# Single replacements in a minibinder against a molybdopterin synthase subunit

The target was the molybdopterin synthase sulfur carrier subunit from Dehalococcoidia bacterium SM23_28_2.

Target sequence: MVKIKVKFFAALHDATGRRELNLQAQEGLTAGELYRDLCARFPRLADYGGGLMHSVNAEYVSPDHPLRDGDEVAFIPPVSGGTHAH

Starting binder sequence: EESLVELVKDFLKEFTKITGKKMGSYPFILRYMKNADDDDLIDVVAFLFKIEIKKLSKKKLKKLLKFLKKRKKTANKKAKKLVKKMIKYVKKLL

The predicted pose of the binder on its target:
């Protein structure tokens, strides 16, 4: 098991109700697989999977990038989910 | 005073001038300028900036810092919030 910090930006923060989350993940889990697993916990995340930017330790990565213990993963959606009145 | 969107536009131009190429996240930031509220734009641009500057030389970082300090003086509240974050990140690498 590896310890991961996840950061949620923009609409992902709204969808999860938090800016960050600490979790444990199986060794070899990729950044994209982590997002898919997070969709099971936070179903609204499924709305933002297309065009999502992935980063690990402040470096751009592909969804296939394997995660390591202590990694900081950030997900940035393409936009905040369209035009919303506040 | 300079608005947040005006600051981001001018910053993208200055980044290209200093580094010789557009930020890798340029199209992504453009979509945020058109569609996101100010707080989302600030958070996303600050984070993408943090990524983009990690491999810049100290000479380029000092040029960015000079630009950011100048724009801080005339920025409105929201723009100043972004500039302060950017300055903090640049200073950590110097």
């Amino acid at each position: 098991m590896v310890k991961i910090k996840v950061k949620f930006f923009a609409a992902l923060h709204d969808a999860t109700g938090r800016r960050e989350l600490n979790l444990q993940a199986q060794e070899g889990l990729t950044a994209g697989e982590l997002y898919r697993d997070l969709c099971a916990r936070f179903p609204r995340l499924a709305d933002y999977g297309g065009g999502l930017m992935h980063s690990v330790n402040a470096e751009y990565v592909s969804p296939d990038h394997p995660l390591r213990d202590g990694d900081e993963v950030a997900f940035i959606p393409p936009v905040s989910g369209g035009t919303h009145a506040h | 005073e300079e608005s947040l969107v005006e600051l981001v536009k001018d910053f993208l131009k200055e980044f290209t001038k200093i580094t010789g190429k557009k930020m890798g996240s340029y199209p992504f930031i453009l979509r945020y300028m058109k569609n996101a509220d100010d707080d989302d734009l600030i958070d996303v641009v600050a984070f993408l900036f943090k990524i983009e500057i990690k491999k810049l030389s100290k000479k380029k970082l000092k040029k960015l810092l000079k630009f950011l300090k100048k724009r801080k003086k005339t920025a409105n509240k929201k723009a100043k919030k972004l500039v302060k974050k950017m300055i903090k990140y640049v200073k950590k690498l110097l």

All structures and effects described here are predictions from a structural model, plausible but not verified by measurement.

## 1. F47W

Within the binder, the F47W change left predicted affinity about the same. In helix 3, F47 had packed against the target's F9, S55, A74 and I76. The larger tryptophan gave up I76, reached K7, N57, A58 and E72, and hydrogen-bonded to S55, while binder E52 lost its hydrogen bond to target Y60. Gains and losses may have cancelled, and the starting design remained the incumbent.

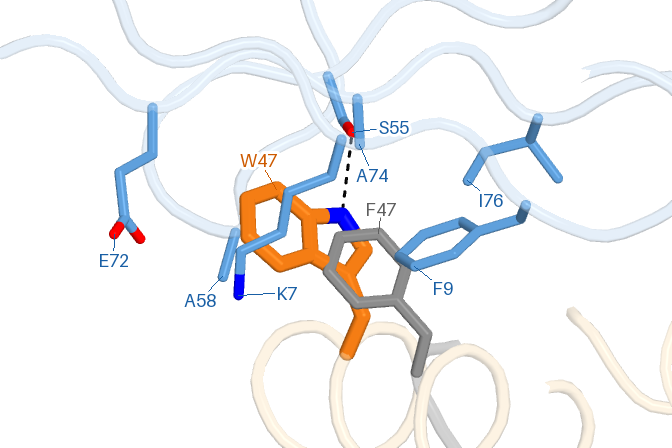
F47W, with the old side chain gray, the new one orange, and target residues including K7, F9, S55 and I76 blue. Throughout, dashed lines are the polar contacts of just the one model drawn; the discussion ignores those that don't recur across predictions.

## 2. S25A

The predicted effect of S25A on affinity was detrimental. This binder loop serine had only grazed target Y60, yet without its hydroxyl the model could not place the binder confidently. So faint a contact did not explain the loss, and the incumbent stayed.

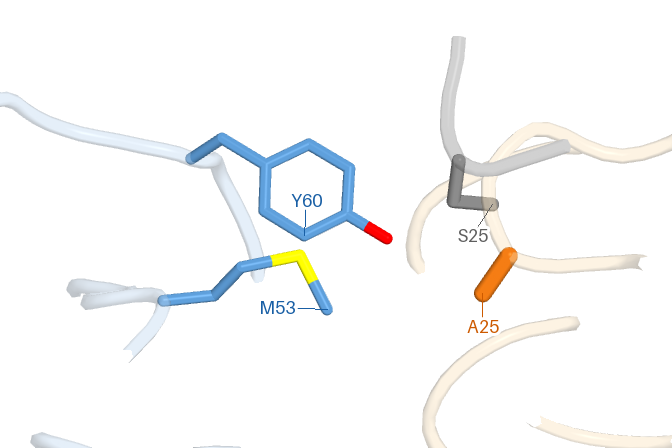
S25A beside target M53 and Y60.

## 3. L48V

With L48V in the binder, predicted binding held roughly steady. The helix 3 leucine had touched target M53, Y60 and I76, whereas the shorter valine reached only I76. The binder shifted, so that its D43 packed against target F9 and its D40 hydrogen-bonded to target H13, though near the like-charged D14. The new contacts perhaps offset the lost ones. The replacement was not kept.

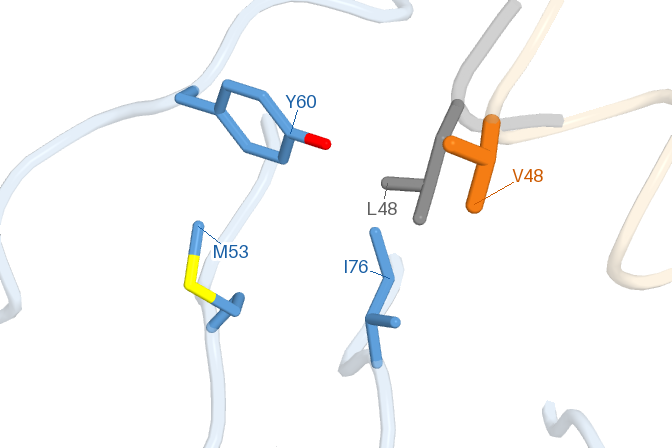
L48V with target M53, Y60 and I76.

## 4. F47E

In the F47E variant, the modelled bond with the target was stronger than in the incumbent. Glutamate kept the packing against target F9, surrendered the ring's other contacts and formed a salt bridge with target K7. Binder I51 also gained contact with target E59. Pairing with the lysine apparently outweighed both the lost packing and the nearby negative charge of target E72. This variant became the incumbent.

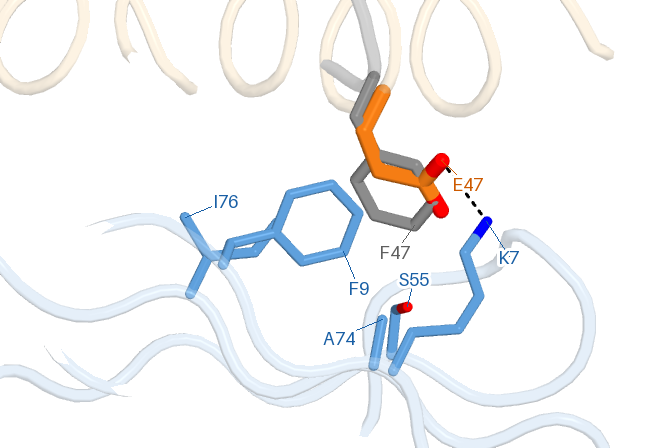
F47E with target K7, F9, S55, A74 and I76.

## 5. S25A, with E47 in place

The S25A variant was now predicted to leave the binder better able to bind the target. Serine and alanine alike only brushed target M53 and Y60, so the contacts offered no clear reason. The same replacement had fared worse alongside F47, a reminder that an outcome can depend on the rest of the sequence. A25 joined E47 in the incumbent.

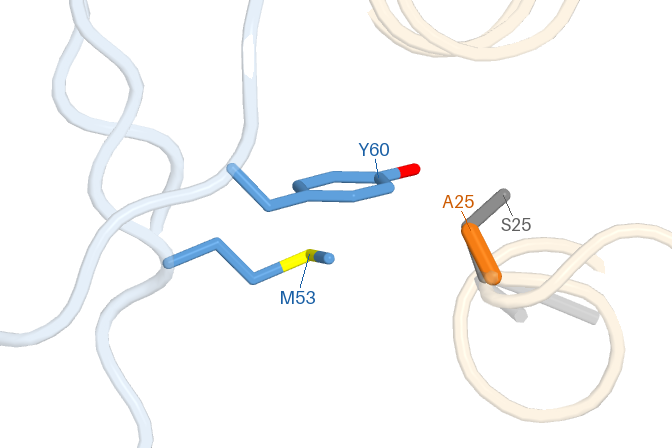
S25A in the E47 binder, beside target M53 and Y60.

## 6. D39E

D39E yielded a binder expected to grip the target about as firmly as the incumbent did. The replacement lengthened a helix 3 side chain while preserving its charge, and neither residue made lasting contact with the target. It was not carried forward.

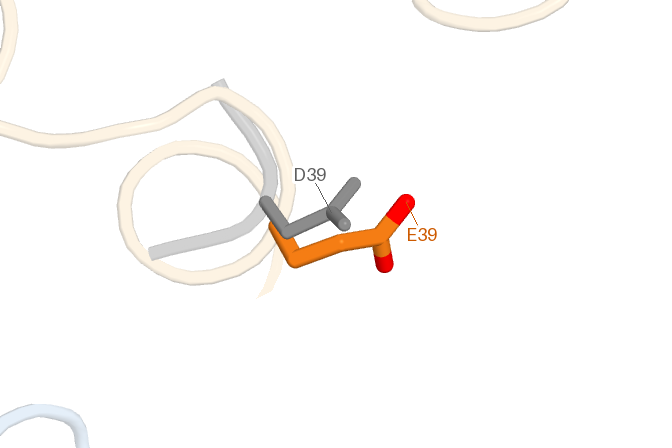
D39E, with no target residue close enough to draw.

## 7. A36G

The A36G change decreased the binder's predicted affinity. The alanine, in the loop before helix 3, had lightly touched target V79, and glycine made no stable contact. Glycine also frees the backbone, so a looser loop may have mattered as well as the missing methyl group. A36 was retained.

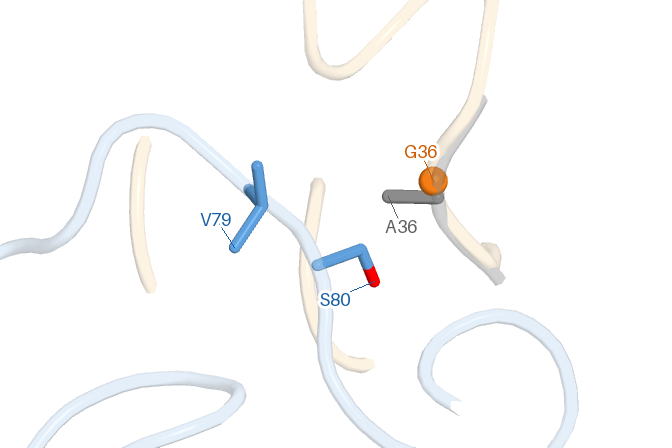
A36G near target V79 and S80.

## 8. G24V

The computed effect of G24V on affinity was beneficial. This binder loop glycine had made no persistent contact, but valine packed against target Y60, whose aromatic ring suits a nonpolar neighbour. That gain seemed to outweigh binder L48 losing touch with target M53 and I76. The incumbent now carried V24, A25 and E47.

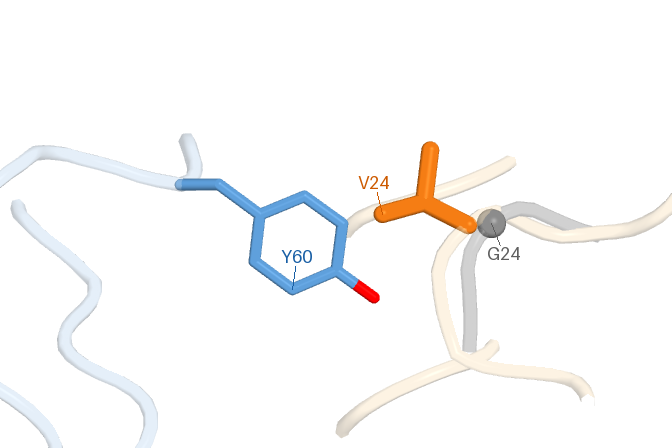
G24V next to target Y60.

## 9. E52K

With E52K in the binder, predicted binding worsened sharply. The helix 3 glutamate had both packed against target Y60 and hydrogen-bonded to it, and the lysine variant had no reliable placement on the target. A carboxylate can accept a hydrogen bond from a tyrosine hydroxyl, whereas a charged lysine cannot, which may account for the loss. E52 stayed.

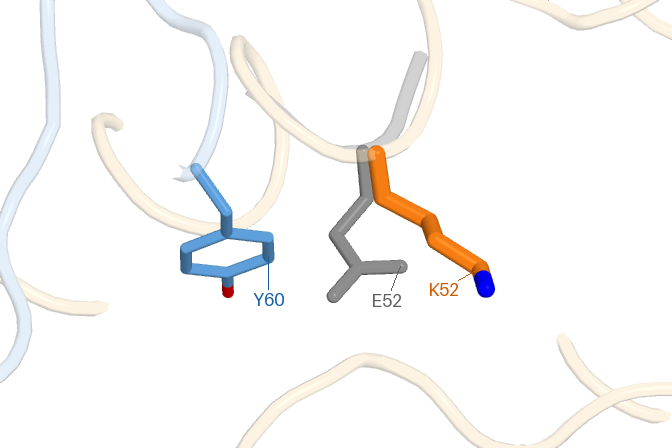
E52K next to target Y60.

## 10. K60N

In the K60N variant, the bond with the target was predicted to be about as strong as in the incumbent. Binder position 60, in helix 4, did not engage the target as either lysine or asparagine, so its charge probably mattered little. The incumbent was unchanged.

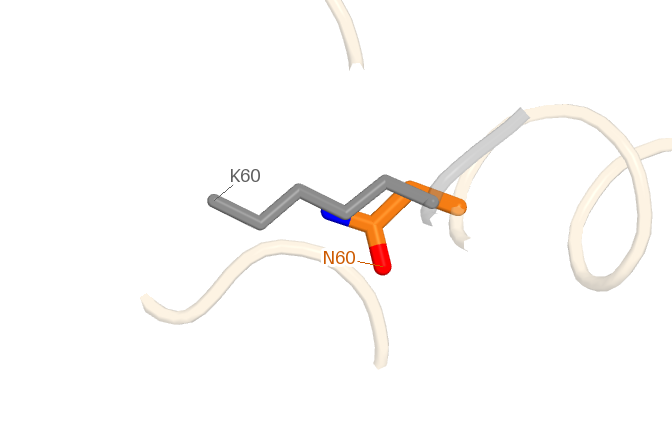
K60N, with no target residue within drawing range.

## 11. Y32E

The Y32E variant was expected to leave the binder far less able to bind. In helix 2, Y32 had packed against target A10, P78 and V79 and hydrogen-bonded to the backbone of P77. Glutamate kept only A10, and the binder shifted. Its P27, V44 and L48 gained contacts, but its F28 lost target M53 and P78, and its N35 lost V79. The tyrosine, which was retained, appeared to anchor this helix on the target's proline-rich loop.

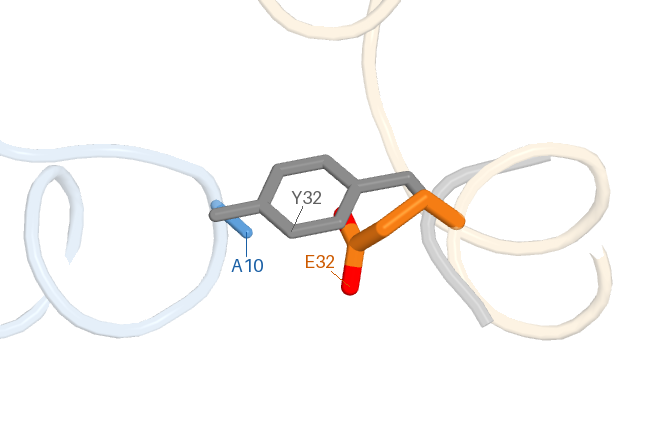
Y32E near target A10, with the old binder laid onto the new pose.

## 12. A25L

A25L yielded a binder modelled to grip the target much less firmly than the incumbent. Leucine packed against target M53 and Y60, which alanine had merely skimmed, while binder I51 lost contact with target S55. The extra bulk may have disturbed the seating of helix 3, so added contact need not mean a better fit. A25 was kept.

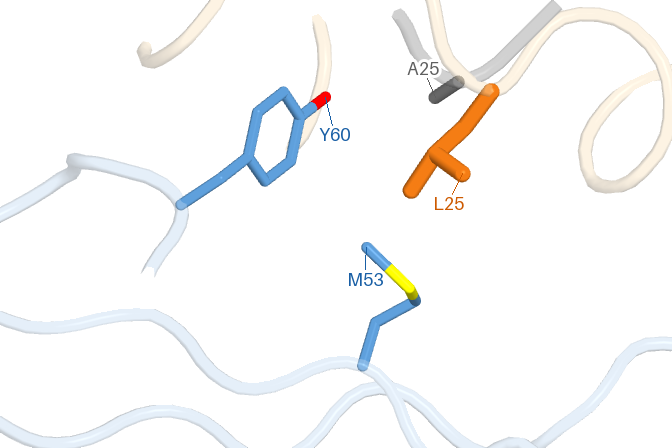
A25L with target M53 and Y60.

## 13. E47M

Within the binder, the E47M change greatly decreased predicted affinity. Methionine still packed against target F9 but, being uncharged, could not keep the salt bridge with K7. Binder I51 also parted from target S55. The result supported the inference that glutamate's advantage came from its charge pairing, and E47 remained.

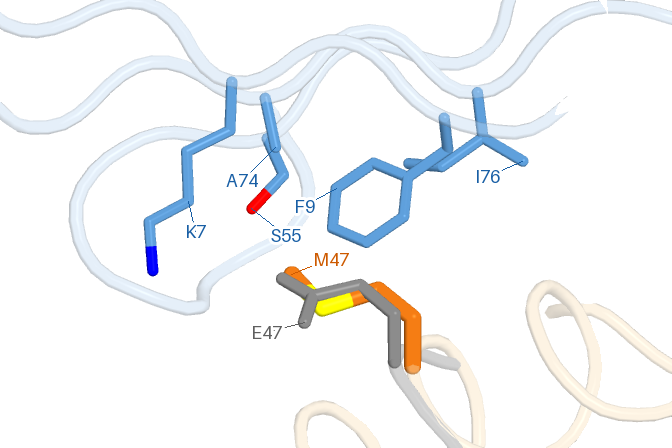
E47M among target K7, F9, S55, A74 and I76.

## 14. D43F

The expected effect of D43F on affinity was strongly detrimental. This helix 3 aspartate had formed a salt bridge with target R19 in the starting design, but in the incumbent it only grazed target F9. With phenylalanine, no dependable binding arrangement emerged. A bulky nonpolar ring may have suited the site poorly, though the contacts did not settle the cause. D43 stayed.

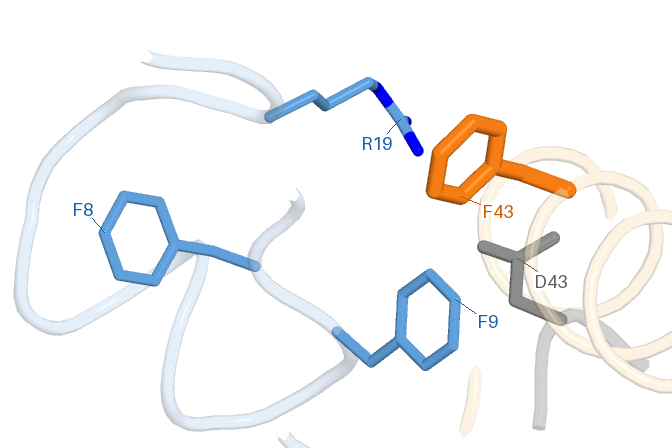
D43F near target F8, F9 and R19.

## 15. F28Y

With F28Y in the binder, predicted binding worsened. Tyrosine preserved this helix 2 residue's packing against target M53, I76, P77 and P78 and added a hydrogen bond to the backbone of target G51. Binder L48 also regained target I76. These contacts did not explain the decline, although bringing a hydroxyl into a greasy site can cost more than its hydrogen bond repays. F28 was retained.

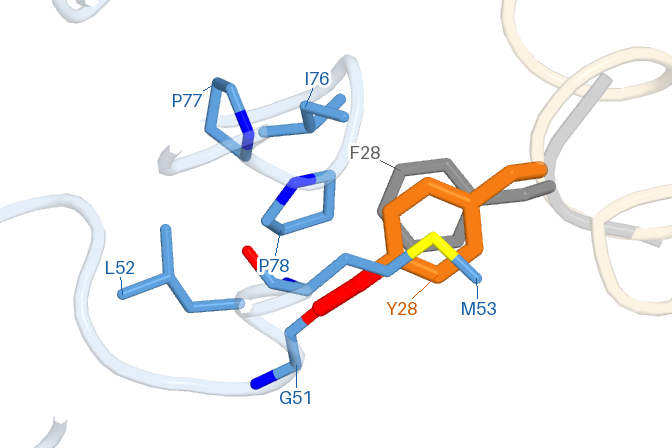
F28Y with target G51, M53, I76, P77 and P78.

## 16. T16K

In the T16K variant, the computed bond with the target was roughly as strong as in the incumbent. This helix 1 position had no sustained contact with the target before or after. Binder L48 picked up target M53, to no evident benefit, and the replacement was set aside.

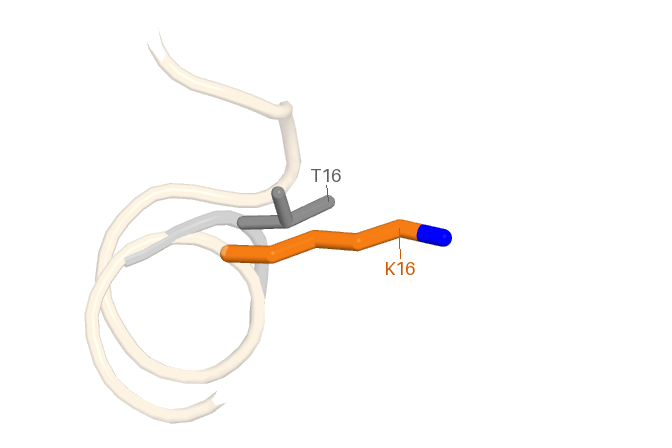
T16K, with no target residue near enough to show.

## 17. Y32Q

The Y32Q variant was predicted to leave the binder much less able to bind. Glutamine touched only target A10, losing the tyrosine's hold on P77, P78 and V79. Binder N35, D40 and I51 also lost target V79, A10 and S55, respectively. Since neutral glutamine suffered as glutamate had, the missing ring and hydroxyl were a likelier cause than charge. Y32 stayed.

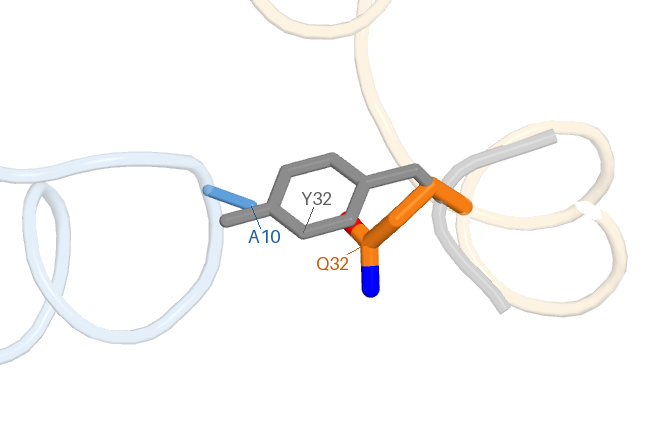
Y32Q near target A10, with the old binder superposed on the new pose.

## 18. L48Q

L48Q yielded a binder expected to grip the target far less firmly than the incumbent. The leucine had been resting against target Y60, and with glutamine the model found no convincing fit. Valine had been tolerated in the starting design, suggesting that nonpolar character mattered here more than exact size. L48 was kept.

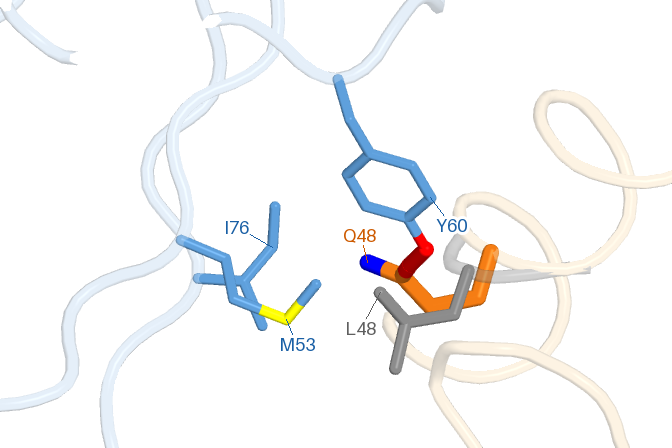
L48Q with target M53, Y60 and I76.

## 19. E47D

The E47D change caused a large drop in the binder's predicted affinity. Glutamate had paired with target K7 while packing against F9, but the aspartate variant could not be positioned with confidence. Aspartate has the same charge, is a methylene shorter and favors helices less, so reach or helix stability may have been lacking. The incumbent stood.

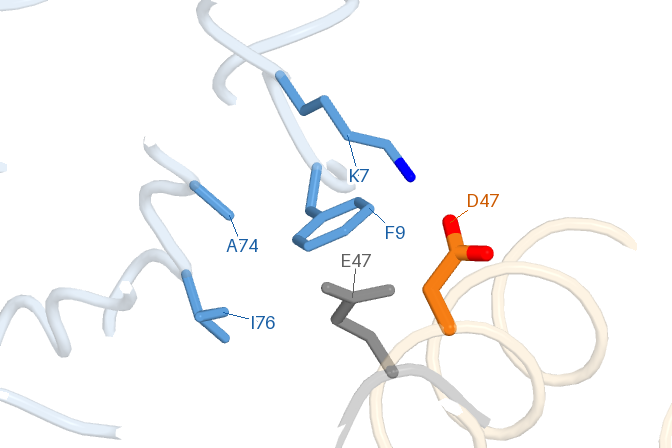
E47D with target K7, F9, A74 and I76.

## The final design and what the target wants

The best design carried G24V, S25A and F47E. It had a confidently modelled interface and was predicted to bind far better than the starting binder.

Final binder sequence: EESLVELVKDFLKEFTKITGKKMVAYPFILRYMKNADDDDLIDVVAELFKIEIKKLSKKKLKKLLKFLKKRKKTANKKAKKLVKKMIKYVKKLL

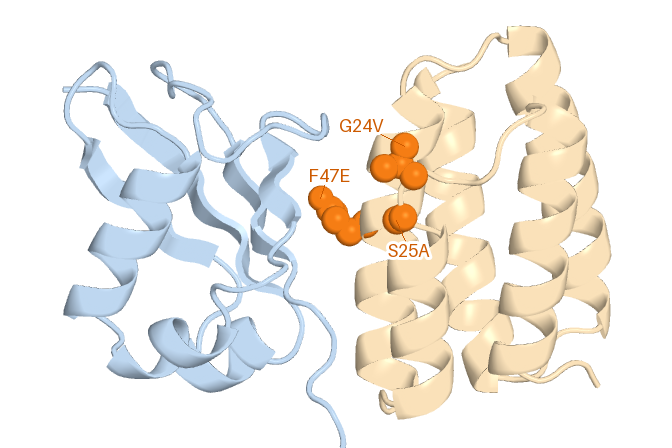
The final complex, with the target pale blue, the binder pale orange and side chains that differ from the start as orange spheres.

The predictions favored aromatic residues on binder helix 2: phenylalanine at 28 against target M53, I76, P77 and P78, and tyrosine at 32 against A10, P78 and V79, with a hydrogen bond to the P77 backbone. Around target Y60, they favored valine at binder position 24, a nonpolar residue at 48 and a hydrogen-bond acceptor, glutamate, at 52. Position 47 did best with glutamate, which paired with target K7 while touching F9. Once E47 was present, a small alanine suited position 25.

Other binder residues supported the modelled interface but were never varied. V44 met target I76, I51 packed against S55, A58, E59 and Y60, and the binder's K54 and K55 formed salt bridges with target E59.

The predictions argued against glutamate or glutamine at binder position 32, glutamine at 48, lysine at 52, methionine or aspartate in place of E47, and added bulk at 25 or 43. They also disfavored, less severely, a hydroxyl on F28 and glycine at 36. Replacements at positions 16, 39 and 60, which did not engage the target, made little predicted difference.